Client: The target is a DNA-binding protein from Streptomyces, or possibly one domain of it: MSIGTDAYRHWQGKAVRRPGDVTATTPLDWQVEKYREAERRLTLRHLPSAATGPTGRATAADALTQLALSESVRRTVLRRRGGTVHAALELGATWSEVAAALDCSPDEARAALRSYAEEQRQRHEDDLRVGQNPTGLSPGQYRSALALVDLADHERTPGTEQGPGA

The starting minibinder is: MSSVAKLFARRLAEVLEIEEEDAKEIAEDVIEDSGGILAEAFKRAEGETSYALDLLFDRFMRYVRPYLDRKIEEEER

Backbone model:
């Protein structure tokens, strides 16, 4: 009856065969929930049939759905990585601490922030071009993000002397 | 409607695969159902980065599912 409730029922019943079947804006917890539904069915195939419930045994489609959702989740968290690096430095983490958390070099971590800042600069310009209230990084915010890239490996953002360990 | 509320409706349309005009109607209902929490949050989110809005959108969607669950139950009575 309602467009909203019909659409939501469609989402609940949607077969996910490829990561692209999940829109990029789909909330992470909605993705994880579908992933766990497929995982539960696969797990239950190892138990007596009385424990599987009314939906019956898992099929290859359940495994393929779990794979597609795992790739969708991976894309979502990777898309957010640069923003998380940016937030960490703003909150007083050092490049050495960020690099340790990512198990990479400080220069690899810097590249992630630099790439993020450029993407956010482009988003801001694109929003202005089409007359939307801008998101992303304004020119001043972009300059501030690039200044964070230039911090030394053990240097903290000014005003955050305590850092995450303190 | 604020620019963040418009973004919320647009992203809701993408998730539910419906027209943006229909998603705006649902978004307005969800905002009202939140008792003012979402309206205030949208005002405070003005000017945030794309990254921050992605995280906030995930949080805002936690108001959508219970609302739709209730509406489905009401339709089935």
């Amino acid at each position: 009856m309602s467009i909203g409730t019909d659409a939501y029922r469609h989402w609940q019943g949607k077969a996910v065969r490829r990561p692209g079947d999940v829109t990029a804006t789909t909330p992470l917890d909605w993705q994880v929930e579908k992933y766990r539904e497929a995982e539960r069915r696969l797990t239950l195939r190892h138990l007596p049939s009385a424990a599987t419930g009314p939906t019956g045994r898992a099929t290859a489609a359940d495994a393929l759905t779990q794979l597609a959702l795992s790739e969708s989740v991976r894309r979502t968290v990777l898309r957010r990585r640069g923003g998380t690096v940016h937030a960490a430095l703003e909150l007083g983490a050092t490049w050495s601490e960020v690099a340790a958390a990512l198990d990479c070099s400080p220069d690899e971590a810097r590249a992630a922030l630099r790439s993020y800042a450029e993407e956010q600069r482009q988003r801001h310009e694109d929003d202005l071009r089409v007359g939307q209230n801008p998101t992303g990084l304004s020119p001043g915010q972009y300059r501030s993000a690039l200044a964070l890239v230039d911090l030394a490996d053990h240097e903290r953002t000014p005003g955050t002397e305590q850092g995450p360990g303190a | 409607m604020s620019s963040v509320a418009k973004l919320f409706a647009r992203r809701l349309a993408e998730v539910l695969e419906i027209e943006e005009e229909d998603a705006k109607e649902i978004a307005e209902d969800v905002i009202e159902d939140s008792g003012g929490i979402l309206a205030e949050a949208f005002k405070r989110a003005e000017g945030e980065t794309s990254y921050a809005l992605d995280l906030l959108f995930d949080r805002f969607m936690r108001y959508v599912r219970p609302y739709l669950d209730r509406k489905i139950e009401e339709e089935e009575r």

Consultant: All structures and effects here are computed, and none has been confirmed by experiment.

Client: What does T49D do in the binder?

Consultant: It is predicted to be beneficial and becomes the running best. Thr49, in a loop, only grazes the target. Asp49 hydrogen-bonds to target Tyr116 and packs against it, Gln120 and Gly136. The backbones of binder Glu48 and Tyr51 also gain hydrogen bonds, so the replacement probably anchors the whole loop.

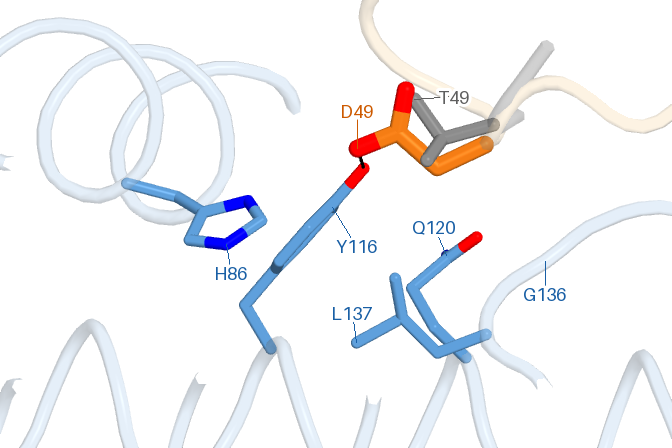
T49D beside target Tyr116, Gln120 and Gly136, with the old side chain gray, the new one orange and target residues blue. Dashes in these pictures mark polar contacts in a single prediction; the discussion ignores those that don't recur across predictions.

Client: And I26E, in the second helix?

Consultant: The prediction is neutral, so Ile26 stays. Glutamate packs against target Gly4, which isoleucine only brushes, but finds no charged partner, and binder Asp49 loses some packing.

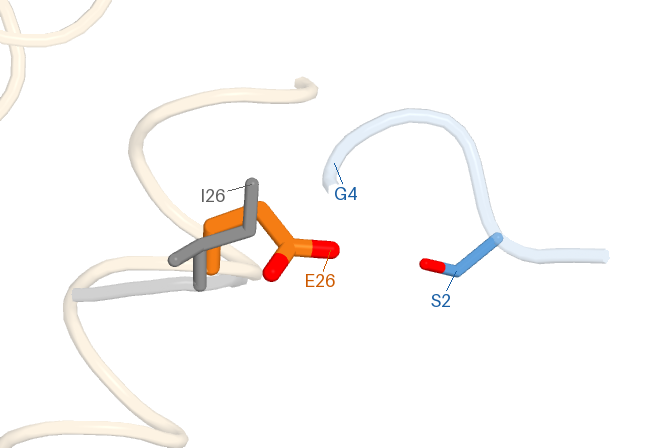
I26E near target Ser2 and Gly4.

Client: What about L16Y, in the first helix?

Consultant: That variant is less likely to bind, by the model. Leu16 rests on target Ala7 and Trp30, and tyrosine also reaches Tyr8 and Trp11. However, binder Val15 leaves target Pro27, and binder Glu75 loses its salt bridge to target Arg9. The larger ring may shift its neighbors, and leucine is kept.

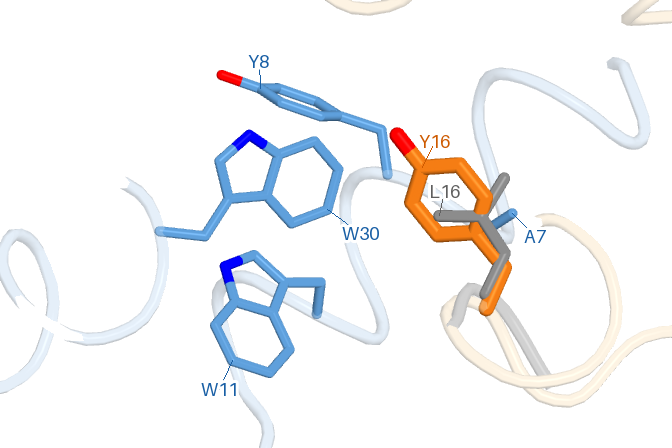
L16Y among target Ala7, Tyr8, Trp11 and Trp30.

Client: How does M61Y fare, in the fourth helix?

Consultant: It is predicted to be deleterious and is dropped. Both side chains pack on target Pro27 and Trp30, but the backbone hydrogen bond from binder Glu48 to target Gly136 disappears. Flexible methionine may fit this surface better than a rigid ring.

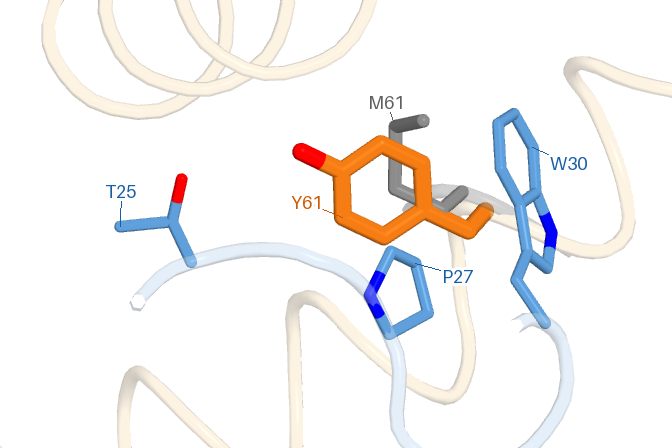
M61Y beside target Pro27 and Trp30.

Client: Suppose R10Y and F57L come together?

Consultant: By the model, binding becomes less likely, so neither is kept. Binder Tyr10 reaches target Gln132, where arginine has no steady partner. But Phe57 covers target Thr25 and Pro27, whereas leucine merely skims Thr135, and the binder's loop loses contacts too. The missing ring is a plausible cause, though the pair cannot be separated.

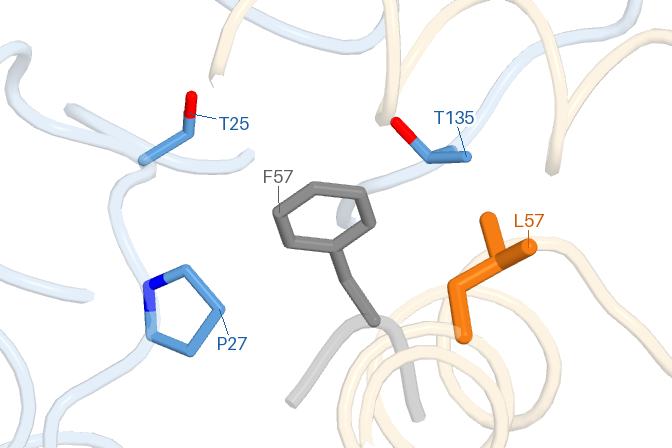
F57L near target Thr25, Pro27 and Thr135.

Client: What happens with D49R and R65K?

Consultant: Together they are predicted to be neutral, and the running best stands. Binder Lys65 preserves arginine's packing on target Trp30 and salt bridge to Glu33. Binder Arg49 gives up aspartate's contacts, and nearby backbone hydrogen bonds go, but it pairs with target Glu90 and packs on Leu137. One set of contacts may compensate for the other.

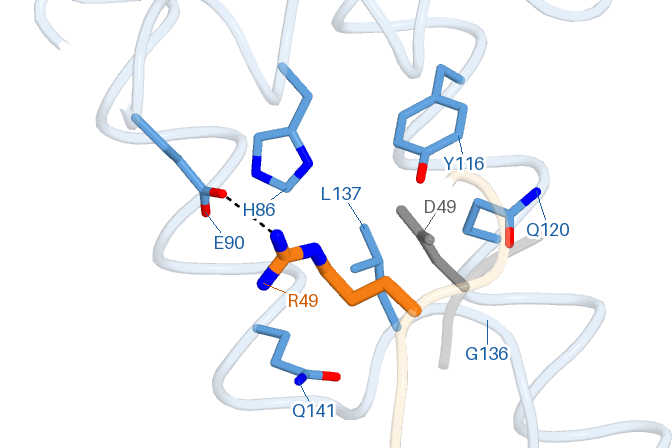
D49R with target Glu90, Tyr116, Gln120 and Leu137.

Client: And V15I with S50D?

Consultant: This variant is more likely to bind, by the model, and becomes the running best. Binder Ile15 keeps valine's contact with target Trp30 and exchanges Pro27 for Thr23 and Thr26. At the start of the fourth helix, Asp50 retains serine's hydrogen bonds to target Gln120 and turns a hydrogen bond with Arg123 into a salt bridge. The extra carbon, the matched charge or both could be responsible.

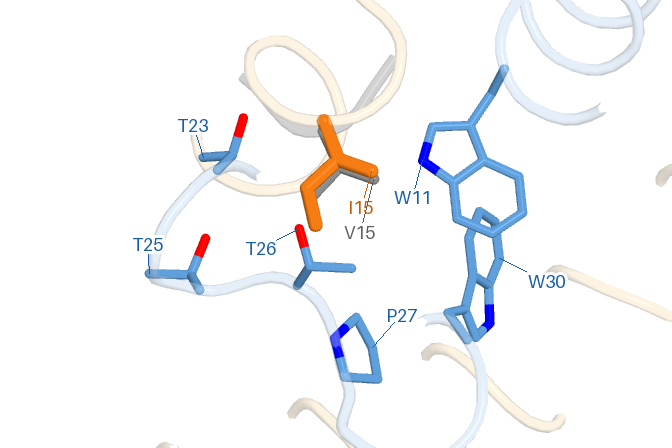
V15I among target Thr23, Thr26, Pro27 and Trp30.

Client: What of S3F, I18V, L55W and F57V together?

Consultant: The set is predicted to be deleterious and is discarded. Binder Phe3 and Trp55 gain packing on target Asn133 and Gly83, respectively. But binder Val18 loses isoleucine's contact with target Ile3, Val57 leaves Pro27, and Asp49 no longer bonds to target Tyr116. Shrinking Phe57 again accompanies a setback, although other replacements share the suspicion.

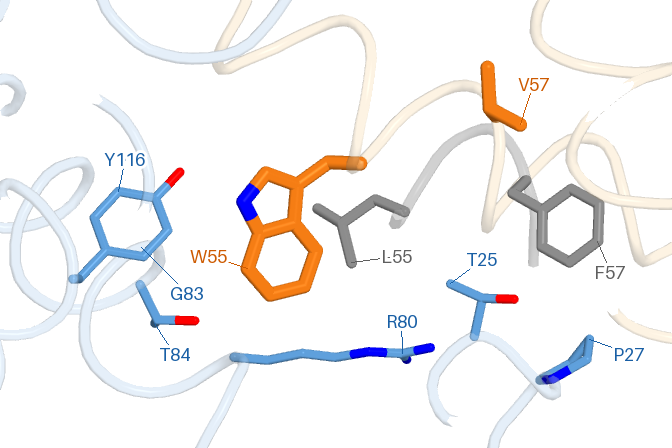
L55W and F57V near target Pro27, Arg80 and Gly83.

Client: How about I37E, E48G, L68F and D69E?

Consultant: They are predicted to be beneficial, and all four enter the running best. Binder Phe68 keeps leucine's contact with target Tyr8 and extends to Gly4, whose lack of a side chain may leave room for a ring. Binder Gly48 preserves the backbone bond to target Gly136. Binder position 37 still has no steady contact, and 69 still just brushes target Tyr8. Binder Val64 gains packing on target Trp30 while Ile15 loses it. Phe68 offers the most visible explanation, but no variant isolates it.

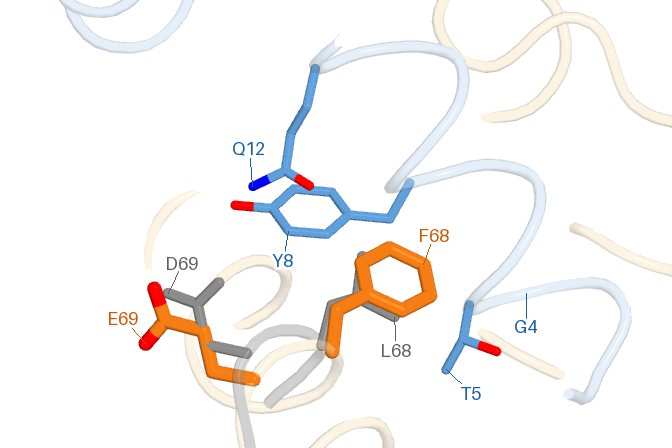
L68F and D69E near target Gly4 and Tyr8.

Client: What do E14D and G47H bring?

Consultant: The model finds them neutral, and neither is retained. Binder His47 packs on target Pro134 and hydrogen-bonds to its backbone, where glycine hardly makes contact. Binder Asp14 loses the backbone hydrogen bond that Glu14 makes to target Thr23. Gain and loss may cancel.

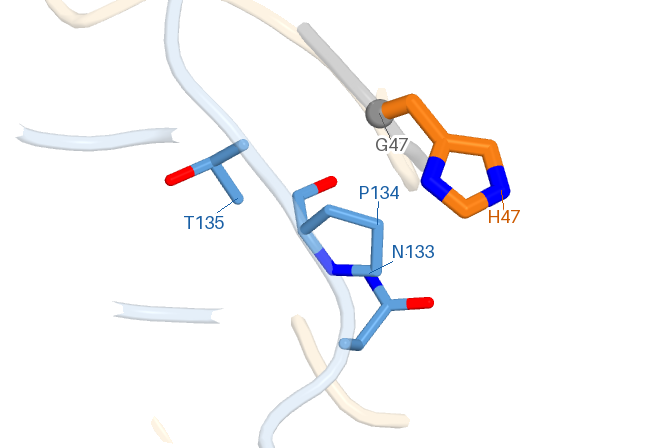
G47H beside target Asn133, Pro134 and Thr135.

Client: And A5E?

Consultant: It is predicted to be neutral, so Ala5 remains. Neither side chain at this first-helix position makes steady contact with the target, which probably explains the indifference.

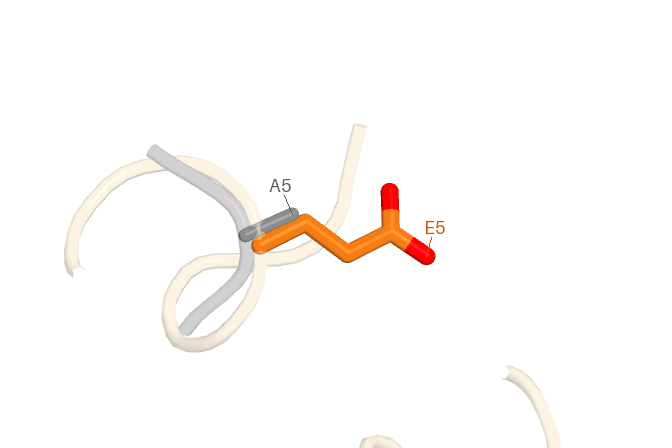
A5E, with no target residue close enough to draw.

Client: Does I72L matter?

Consultant: By the model, binding is about as likely as before, and Ile72 stays. Both isomers pack on target Thr5, Tyr8 and Arg9, suggesting that this patch accepts either branching pattern.

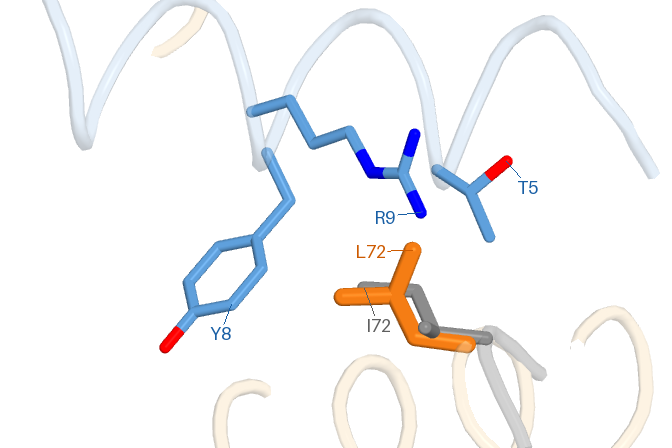
I72L against target Thr5, Tyr8 and Arg9.

Client: What follows from I15M, D49H, L53R and M61Q?

Consultant: This variant is far less likely to bind, by the model, and is rejected. It cannot be placed reliably on the target, so its contacts are unknown. In the running best, Ile15 packs on target Trp11, Thr23 and Thr26, Asp49 bonds to Tyr116, Leu53 rests on Thr135, and Met61 covers Pro27 and Trp30. Disturbing all these sites, and making two nonpolar ones polar, may simply be too much.

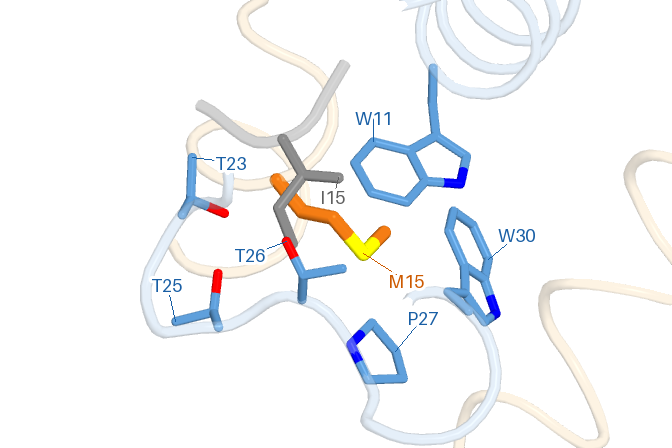
I15M with target Trp11, Thr23 and Thr26.

Client: And L53F alone?

Consultant: Its predicted effect is neutral, and Leu53 is kept. Phenylalanine packs on target Thr135 as leucine does, with no new partner for its extra bulk, while binder Leu16 loses contact with target Trp30.

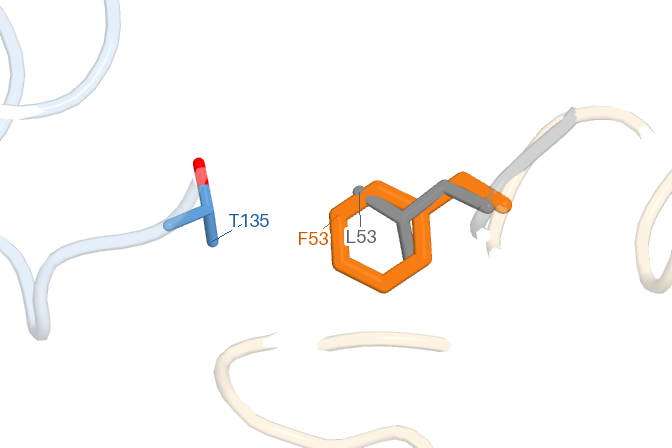
L53F beside target Thr135.

Client: What about E14D, G48A, D49N and D58E?

Consultant: The combination is predicted to be deleterious and is not adopted. Binder positions 14 and 48 keep their backbone bonds. Binder Glu58 preserves aspartate's salt bridge to target Arg80 and adds a hydrogen bond to the backbone of Leu28. Binder Asn49 still bonds to target Tyr116 but stops packing against it and Gln120. The loop may sit more loosely, but the contacts do not clearly explain the outcome.

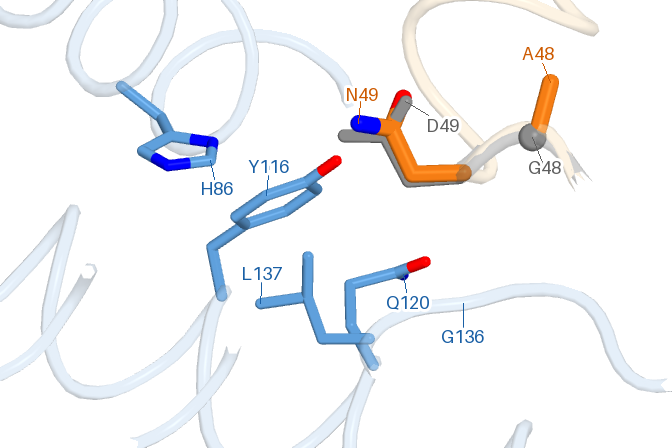
D49N and G48A near target Tyr116, Gln120 and Gly136.

Client: Which design is best overall?

Consultant: The one carrying V15I, I37E, E48G, T49D, S50D, L68F and D69E. It is predicted to be far more likely to bind than the start, and its interface is modelled with confidence: MSSVAKLFARRLAEILEIEEEDAKEIAEDVIEDSGGELAEAFKRAEGGDDYALDLLFDRFMRYVRPYFERKIEEEER

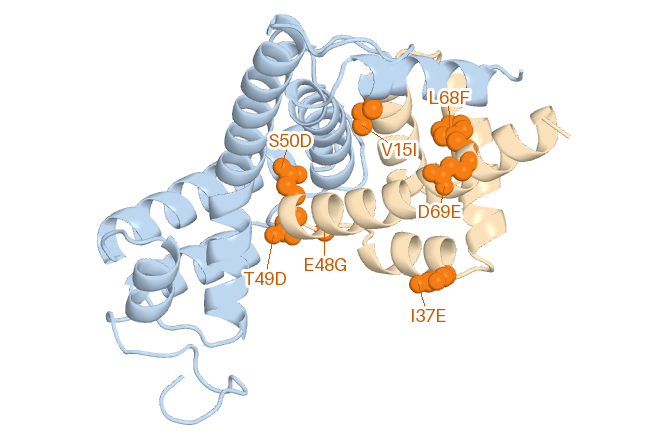
The final complex, with the target pale blue, the binder pale orange and side chains that differ from the start as orange spheres.

Client: So what does this target want from a binder?

Consultant: The predictions favor a nonpolar center over target Pro27, Trp30 and their neighbors, supplied by binder Ile15, Leu16, Phe57, Met61 and Val64. Farther along, binder Phe68 and either isoleucine or leucine at 72 cover target Tyr8, while leucine or phenylalanine at 53 suits target Thr135.

They also favor a polar anchor, with binder Asp49 bonded to target Tyr116, Asp50 paired with Arg123, and the backbone at 48 meeting Gly136. Aspartate at 49 is the only gain shown in isolation, though arginine holds level in one paired variant. Complementary charges complete the modelled interface: binder Asp54 and Asp58 face target Arg80, Arg62 faces Asp29, arginine or lysine at 65 faces Glu33, and Glu17 and Glu76 face Lys14 and Arg9.

The model disfavors tyrosine at binder positions 16 and 61. Less certainly, since these come from combined replacements, it argues against shrinking Phe57 or making 53 and 61 polar together.